# Mutating a minibinder against a TetR-type protein

The target is an HTH tetR-type domain-containing protein from Ktedonobacterales.

Target sequence: MLQTREDWIHAGLQALTASGVEGVKVETLAKELHISKGSFYHYWPDRATFLEALLADWEERGTRGVIDALEKIASPHERLQRLFEISFSSEKRLEAAIHHWANVDAAVAFRLSRVEEMRKAYITKLLCDMGRPFTQAREVARIYYLVYLGWVDWSQRNEYPPDELTDLYRSLLTYF

Starting binder: MSMKEEMEEKIKILTSPGPKKLAKEIGDKEEYKKLFESLIKFFEEYIEEEKDDEDSLNKVYIFFAKEGIKEMKEIIEE

Co-folded model of the target and the binder:
Amino acid sequence: MLQTREDWIHAGLQALTASGVEGVKVETLAKELHISKGSFYHYWPDRATFLEALLADWEERGTRGVIDALEKIASPHERLQRLFEISFSSEKRLEAAIHHWANVDAAVAFRLSRVEEMRKAYITKLLCDMGRPFTQAREVARIYYLVYLGWVDWSQRNEYPPDELTDLYRSLLTYF
Amino acid sequence: MSMKEEMEEKIKILTSPGPKKLAKEIGDKEEYKKLFESLIKFFEEYIEEEKDDEDSLNKVYIFFAKEGIKEMKEIIEE
Repeated sequence: MLQTREDWIHAGLQALTASGVEGVKVETLAKELHISKGSFYHYWPDRATFLEALLADWEERGTRGVIDALEKIASPHERLQRLFEISFSSEKRLEAAIHHWANVDAAVAFRLSRVEEMRKAYITKLLCDMGRPFTQAREVARIYYLVYLGWVDWSQRNEYPPDELTDLYRSLLTYF
Repeated sequence: MSMKEEMEEKIKILTSPGPKKLAKEIGDKEEYKKLFESLIKFFEEYIEEEKDDEDSLNKVYIFFAKEGIKEMKEIIEE
């Protein structure tokens, strides 16, 4: 087979990002990939199962993948700096699309909530690795995540100049 | 439900907003003491059973279990 399971996932995530969940259509994706719909049904029995696979991939790459990459960095301060760069990048369209989907789908909302708690837990641990007391680190991690949520929403309507983004995360580093 | 899935549900108590606020919301000491003792037992079992799993996320769970036990014990003993 010339197309892999990953090619379908990538195309689905691109459609989700561009057009939301309603834009994720098997026939449209097959056409874009230049293959038959039969190839899709080799991997997934229906669209609902495919959508679950998109969520699973988003969760894996955006949470476990990030944690694994950061844990390769020896310095906790460099980990936090790298986490800020990832968090406050201009590339939040997929994240925003997941949030919009969660607003209209309870199963997606549940999964998003679980991911958010896991992310806050990691931030808490990272702050403790930097020397903060646990209860303070937990409070700071909650604030960090609220700022991140604001960024995800705000960045959908605003282009962020490179200088301003740099100043933003440098400013945030002084509080964490 | 697996231990890891159960840990993910219980970790929410520790991350938002934490045991101290939960105890305040419950109010009754005998009631939150029973809850915390149950959670401590679960967290102790999780640590013992999962201590050899070197997965990055499991390290976070082990960390939270240990800190959660400390915090809840302090609250019970006040």

All structures and binding effects described here are predicted by computation; none is measured.

1. The starting design, our reference, receives T15N and K59F. Binder T15 hydrogen-bonds to target E117, while K59 only grazes target K125. In the model, the pair appears to impair binding. N15 keeps the hydrogen bond and F59 spreads over target I67, E71, Y122 and K125, but binder V60 loses K125. The ring may be displacing a useful neighbor.

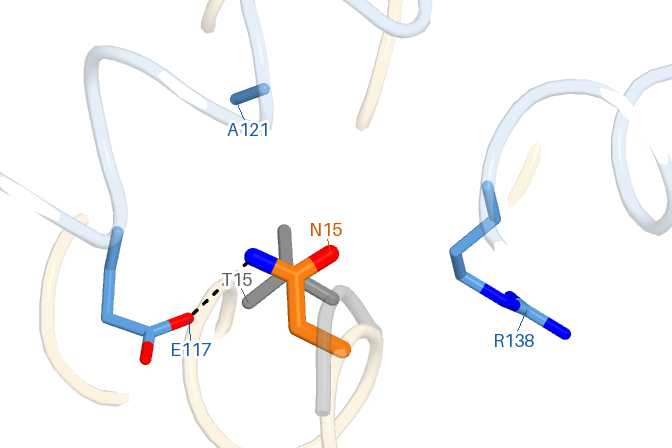
T15N near target E117, A121 and R138, with the old side chain gray, the new one orange and target residues blue. Here and below, any dashes link polar atoms that lie close in one sampled model; only those that persist from model to model count as bonds in the text.

2. Next come S16E and F63L. Binder S16 hydrogen-bonds to target E117 and K120; F63 rests against target K125, C128 and F134. The predicted effect is about neutral, so the reference stays. L63 keeps the ring's partners. E16 forms a salt bridge with K120 but sits near the like-charged E117, effects that may cancel.

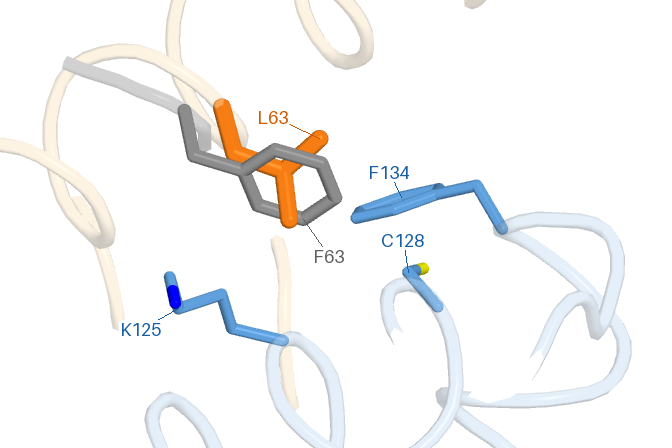
F63L beside target K125, C128 and F134.

3. V60A and F63I alter the binder's fourth helix, where V60 touches target A121, Y122 and K125, and F63 touches K125, C128 and F134. What they do, computationally, is reduce binding. A60 no longer reaches Y122, and I63 misses C128. Poorer hydrophobic packing probably outweighs the contacts gained along the first helix.

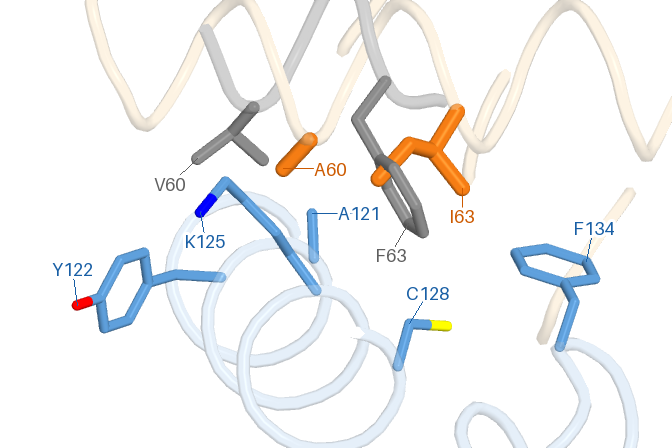
V60A and F63I with target A121, Y122, K125, C128 and F134.

4. This mutant pairs K59P with E71D. Binder K59 skims target K125, and binder E71 forms a salt bridge with target R138. The combination strongly disfavors binding in the model. D71 preserves the bridge and adds target F134, though binder V60 loses K125. I suspect the proline, which lacks the amide hydrogen a helix uses for backbone bonding.

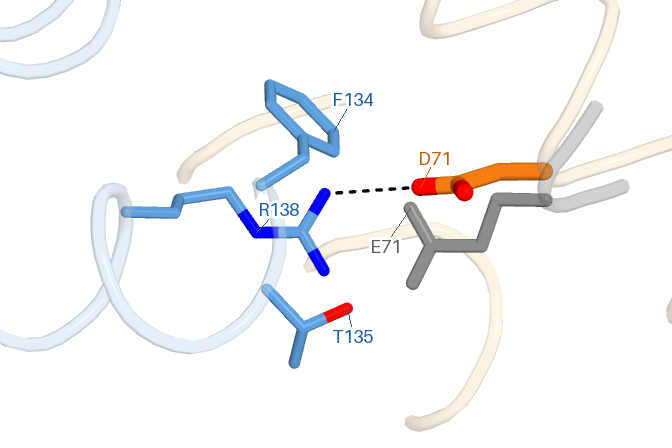
E71D near target F134, T135 and R138.

5. F63E and F64M replace adjacent binder rings, F63 lying against target K125, C128 and F134, and F64 against A121, T124 and F134. Together they greatly weaken predicted binding. No reliable complex emerges, so there are no new contacts to read. Burying a carboxylate at 63 is a plausible cost.

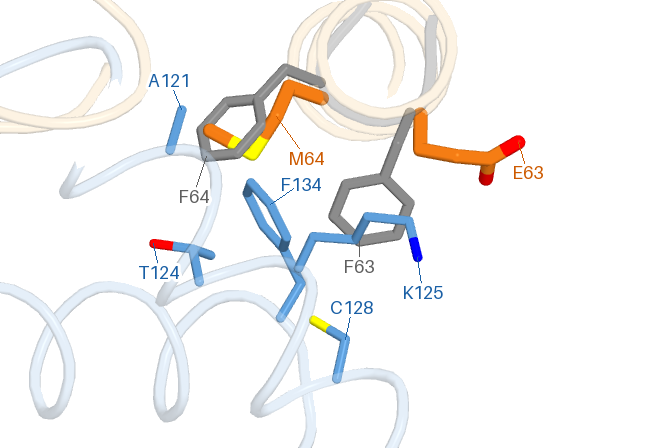
F64M and F63E with target A121, T124, K125, C128 and F134.

6. K12Y is combined with T15N. Both original residues meet target E117, K12 by packing and T15 through a hydrogen bond. One would expect this mutant to bind about as tightly as the reference, which stays. Y12 still leans on E117, and N15 bonds to its backbone. That shifts suspicion in mutant 1 toward K59F, although binder V60 loses target K125 here too, so that loss alone explains little.

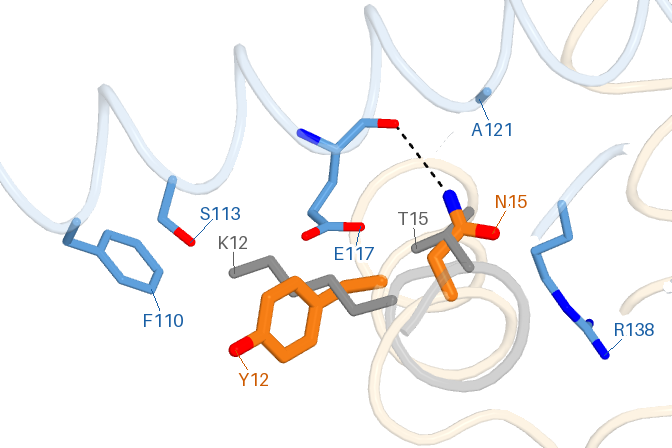
T15N and K12Y near target F110, S113, E117, A121 and R138.

7. The mutations are L14E and V60D. Binder L14 hydrogen-bonds through its backbone to target R138, and V60 sits against target A121, Y122 and K125. As modeled, they appear to impair binding severely, and the binder cannot be placed with confidence. A backbone bond need not depend on the side chain, so charge at the largely hydrophobic site of V60 seems the likelier problem.

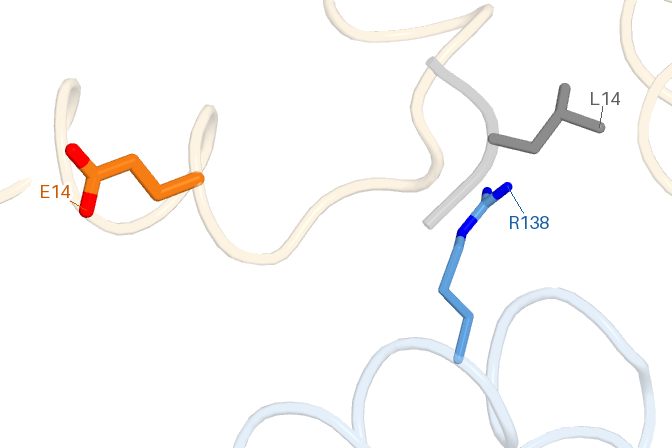
L14E, laid onto the reference's pose, beside target R138.

8. K12S shortens a binder residue touching target E117, and E71R reverses the charge of the one paired with target R138. The calculations suggest a roughly neutral result, and the reference is retained. S12 makes no lasting contact, R71 lies against target F134, and binder T15 picks up R138. The salt bridge looks dispensable, at least with these replacement contacts.

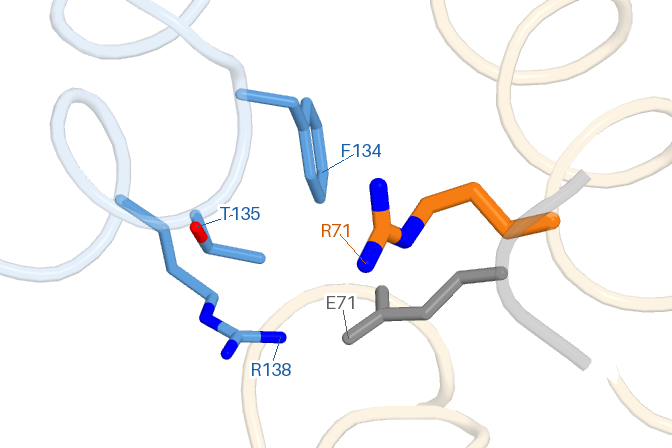
E71R near target F134, T135 and R138.

9. Here we have S56K and E67I. Binder S56 hydrogen-bonds to target D68, and binder E67 rests on target F134. What the pair does in the prediction is cut binding sharply, leaving no trustworthy arrangement. Lysine facing an aspartate and isoleucine facing a ring both sound reasonable, and without a structure the result stays unexplained.

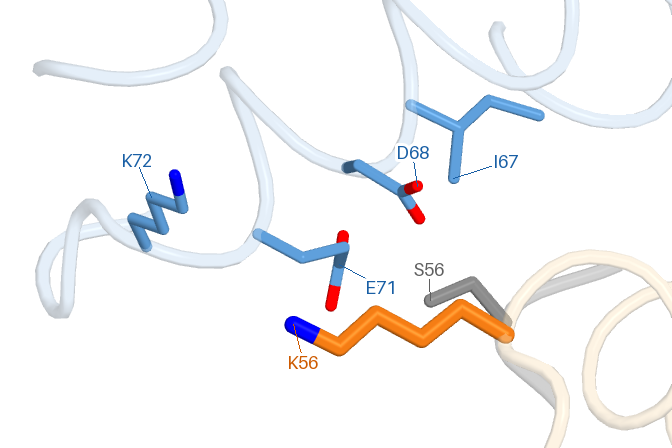
S56K near target I67, D68, E71 and K72.

10. F63M and F64Y revisit the binder rings that flank target F134, with F63 also touching K125 and C128, and F64 touching A121 and T124. These mutations disfavor binding in the model. The old partners all remain, M63 adds T124, and Y64 hydrogen-bonds to it. Binder S56 loses target D68, but so it does in the neutral mutant 2. Perhaps burying the hydroxyl costs more than its bond returns.

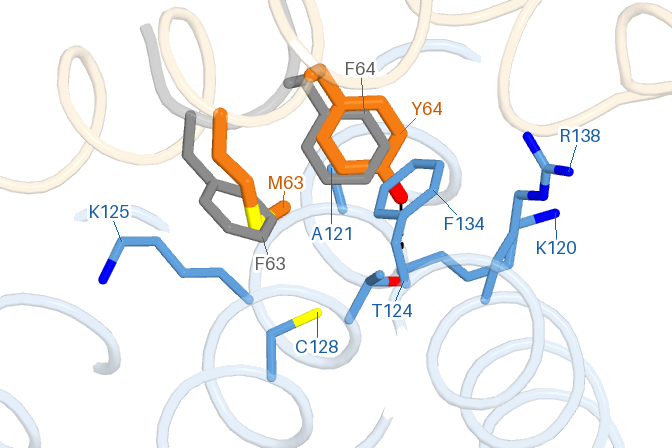
F64Y and F63M with target K120, A121, T124, K125, C128, F134 and R138.

11. E8L accompanies F63Q. Binder E8 makes a salt bridge with target R114, while F63 covers target K125, C128 and F134. The pair weakens computed binding considerably. L8 nestles against target R114, E117 and M118, but Q63 retains only K125. A polar amide is probably a poor match for C128 and F134, and the lost bridge may contribute.

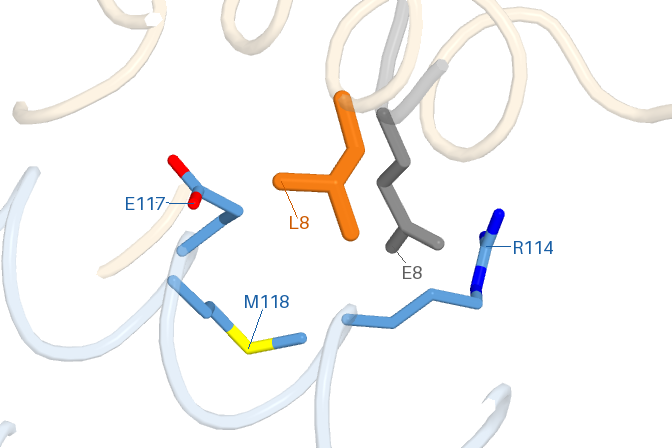
E8L beside target R114, E117 and M118.

12. This mutant carries I11K and D55V. Binder I11 just brushes target A121, and D55, in a loop, forms a salt bridge with target R64. One would expect far weaker binding than the reference's. The model finds no convincing placement. Valine cannot pair with R64, and lysine brings charge toward a nonpolar spot; either could be responsible.

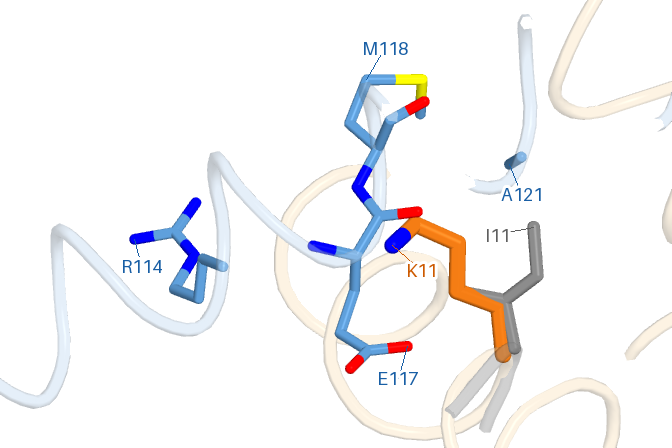
I11K near target R114, E117, M118 and A121.

13. T15V is paired with F64M. Binder T15 hydrogen-bonds to target E117, and F64 contacts target A121, T124 and F134. The modeled changes appear to enhance binding, and this mutant becomes the reference. V15 trades the hydrogen bond for packing against target K120 and A121, while M64 keeps A121 and F134. A methyl may suit that surface better than a hydroxyl, though the credit cannot be divided. Methionine's acceptability here also points to F63E in mutant 5.

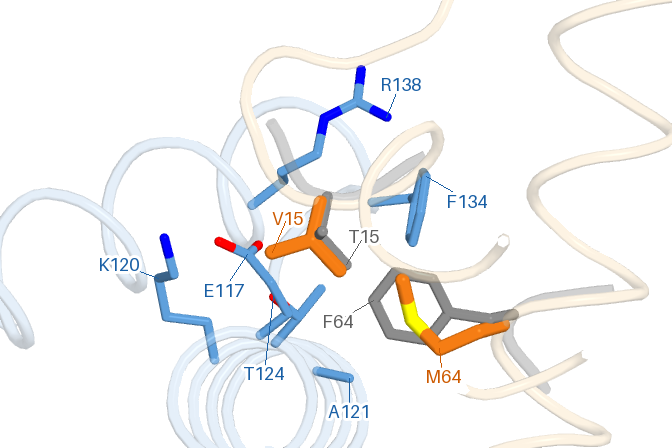
T15V and F64M with target E117, K120, A121, T124, F134 and R138.

14. On that background come E5K and I11L. Binder E5 and I11 make only glancing contact, with target R114 and A121 respectively. By the calculations, the pair appears to boost binding, so it joins T15V and F64M in the new reference. K5 has no stable partner, whereas L11 settles against target E117, M118 and A121, and binder L57 gains target T63. Leucine's shape likely fills the site better, enough to offset binder E8 nearing the like-charged target E59, though K5 may help indirectly.

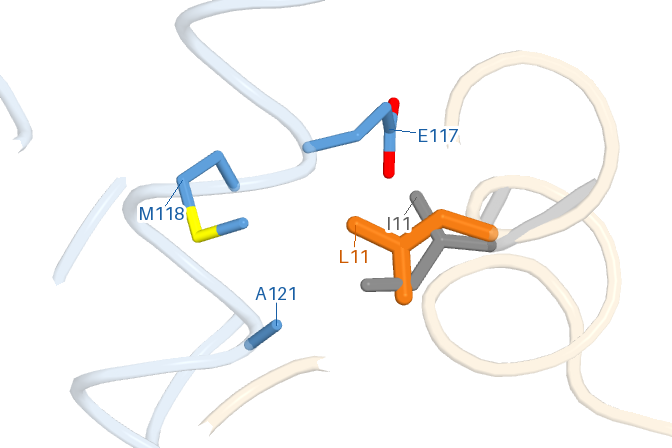
I11L beside target E117, M118 and A121.

15. D55E lengthens the binder acid paired with target R64, and E67Y replaces a binder residue lying on target F134. What this does to predicted binding is reduce it greatly. Both contacts survive, but binder S56 moves from target D68 to target E71, and binder L57 loses target T63 and R64. Either larger side chain might be shifting the fourth helix.

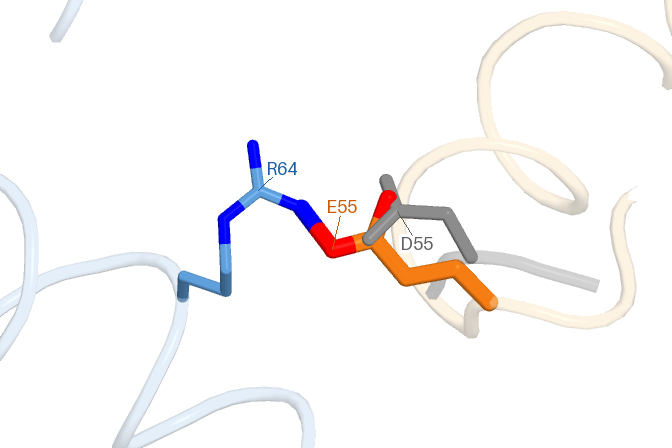
D55E beside target R64.

16. L11D and D55F change the binder residue touching target E117, M118 and A121 and the one bridging to target R64. They heavily disfavor binding in the prediction. D11 holds no consistent contact, and F55 scarcely reaches R64. A short acid is presumably unwelcome beside E117 and M118, and the salt bridge disappears too.

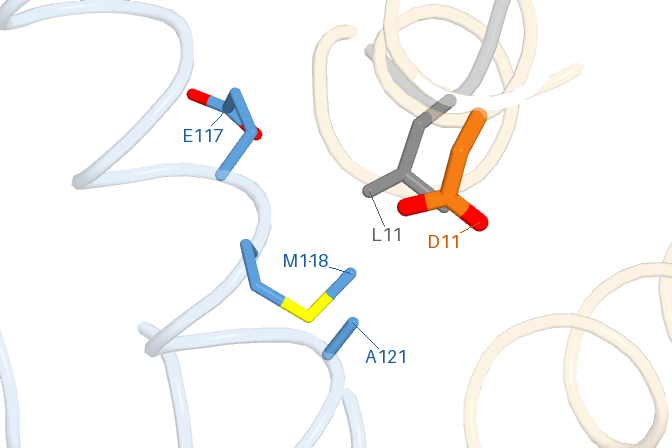
L11D near target E117, M118 and A121.

17. L57M is combined with F63L. Binder L57 contacts target T63, R64 and M118, and F63 contacts target K125, C128 and F134. The pair markedly weakens modeled binding. M57 exchanges T63 for target I67, L63 misses F134, and binder S56 again moves from target D68 to E71. Since L63 keeps F134 in mutant 2, methionine may be repositioning the helix, although the background also differs.

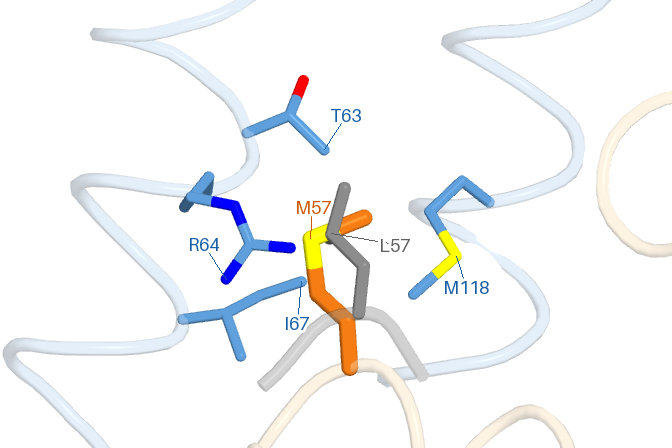
L57M with target T63, R64, I67 and M118.

The best design is mutant 14, carrying E5K, I11L, T15V and F64M. It is predicted to bind far better than the start, with a confidently modeled interface.

Final binder: MSMKKEMEEKLKILVSPGPKKLAKEIGDKEEYKKLFESLIKFFEEYIEEEKDDEDSLNKVYIFMAKEGIKEMKEIIEE

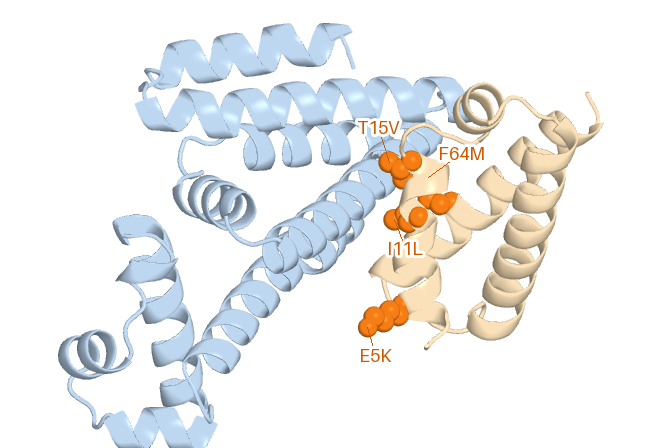
The final complex, with the target pale blue, the binder pale orange and side chains that differ from the start as orange spheres.

The predictions favor hydrophobic coverage of the target surface from M118 to F134. On the binder's first helix, that means L11 against target E117, M118 and A121, and V15 against K120 and A121. On the fourth, it means L57 at target T63, R64 and M118, V60 at M118, A121 and Y122, Y61 at M118, F63 at K125, C128 and F134, and M64 at A121 and F134.

Around this core, they favor keeping the short acid D55 for target R64, the small hydroxyl-bearing S56 for target D68, binder E67 against target F134, and the L14 backbone bond to target R138. Binder positions 12, 16 and 71 look more forgiving.

Avoid charge at binder positions 11, 60 and 63, a polar amide at 63, smaller side chains at 60, and proline or a bulky ring at 59. Because every mutant changes two residues, these preferences remain inferences, and added contacts alone do not guarantee better predicted binding.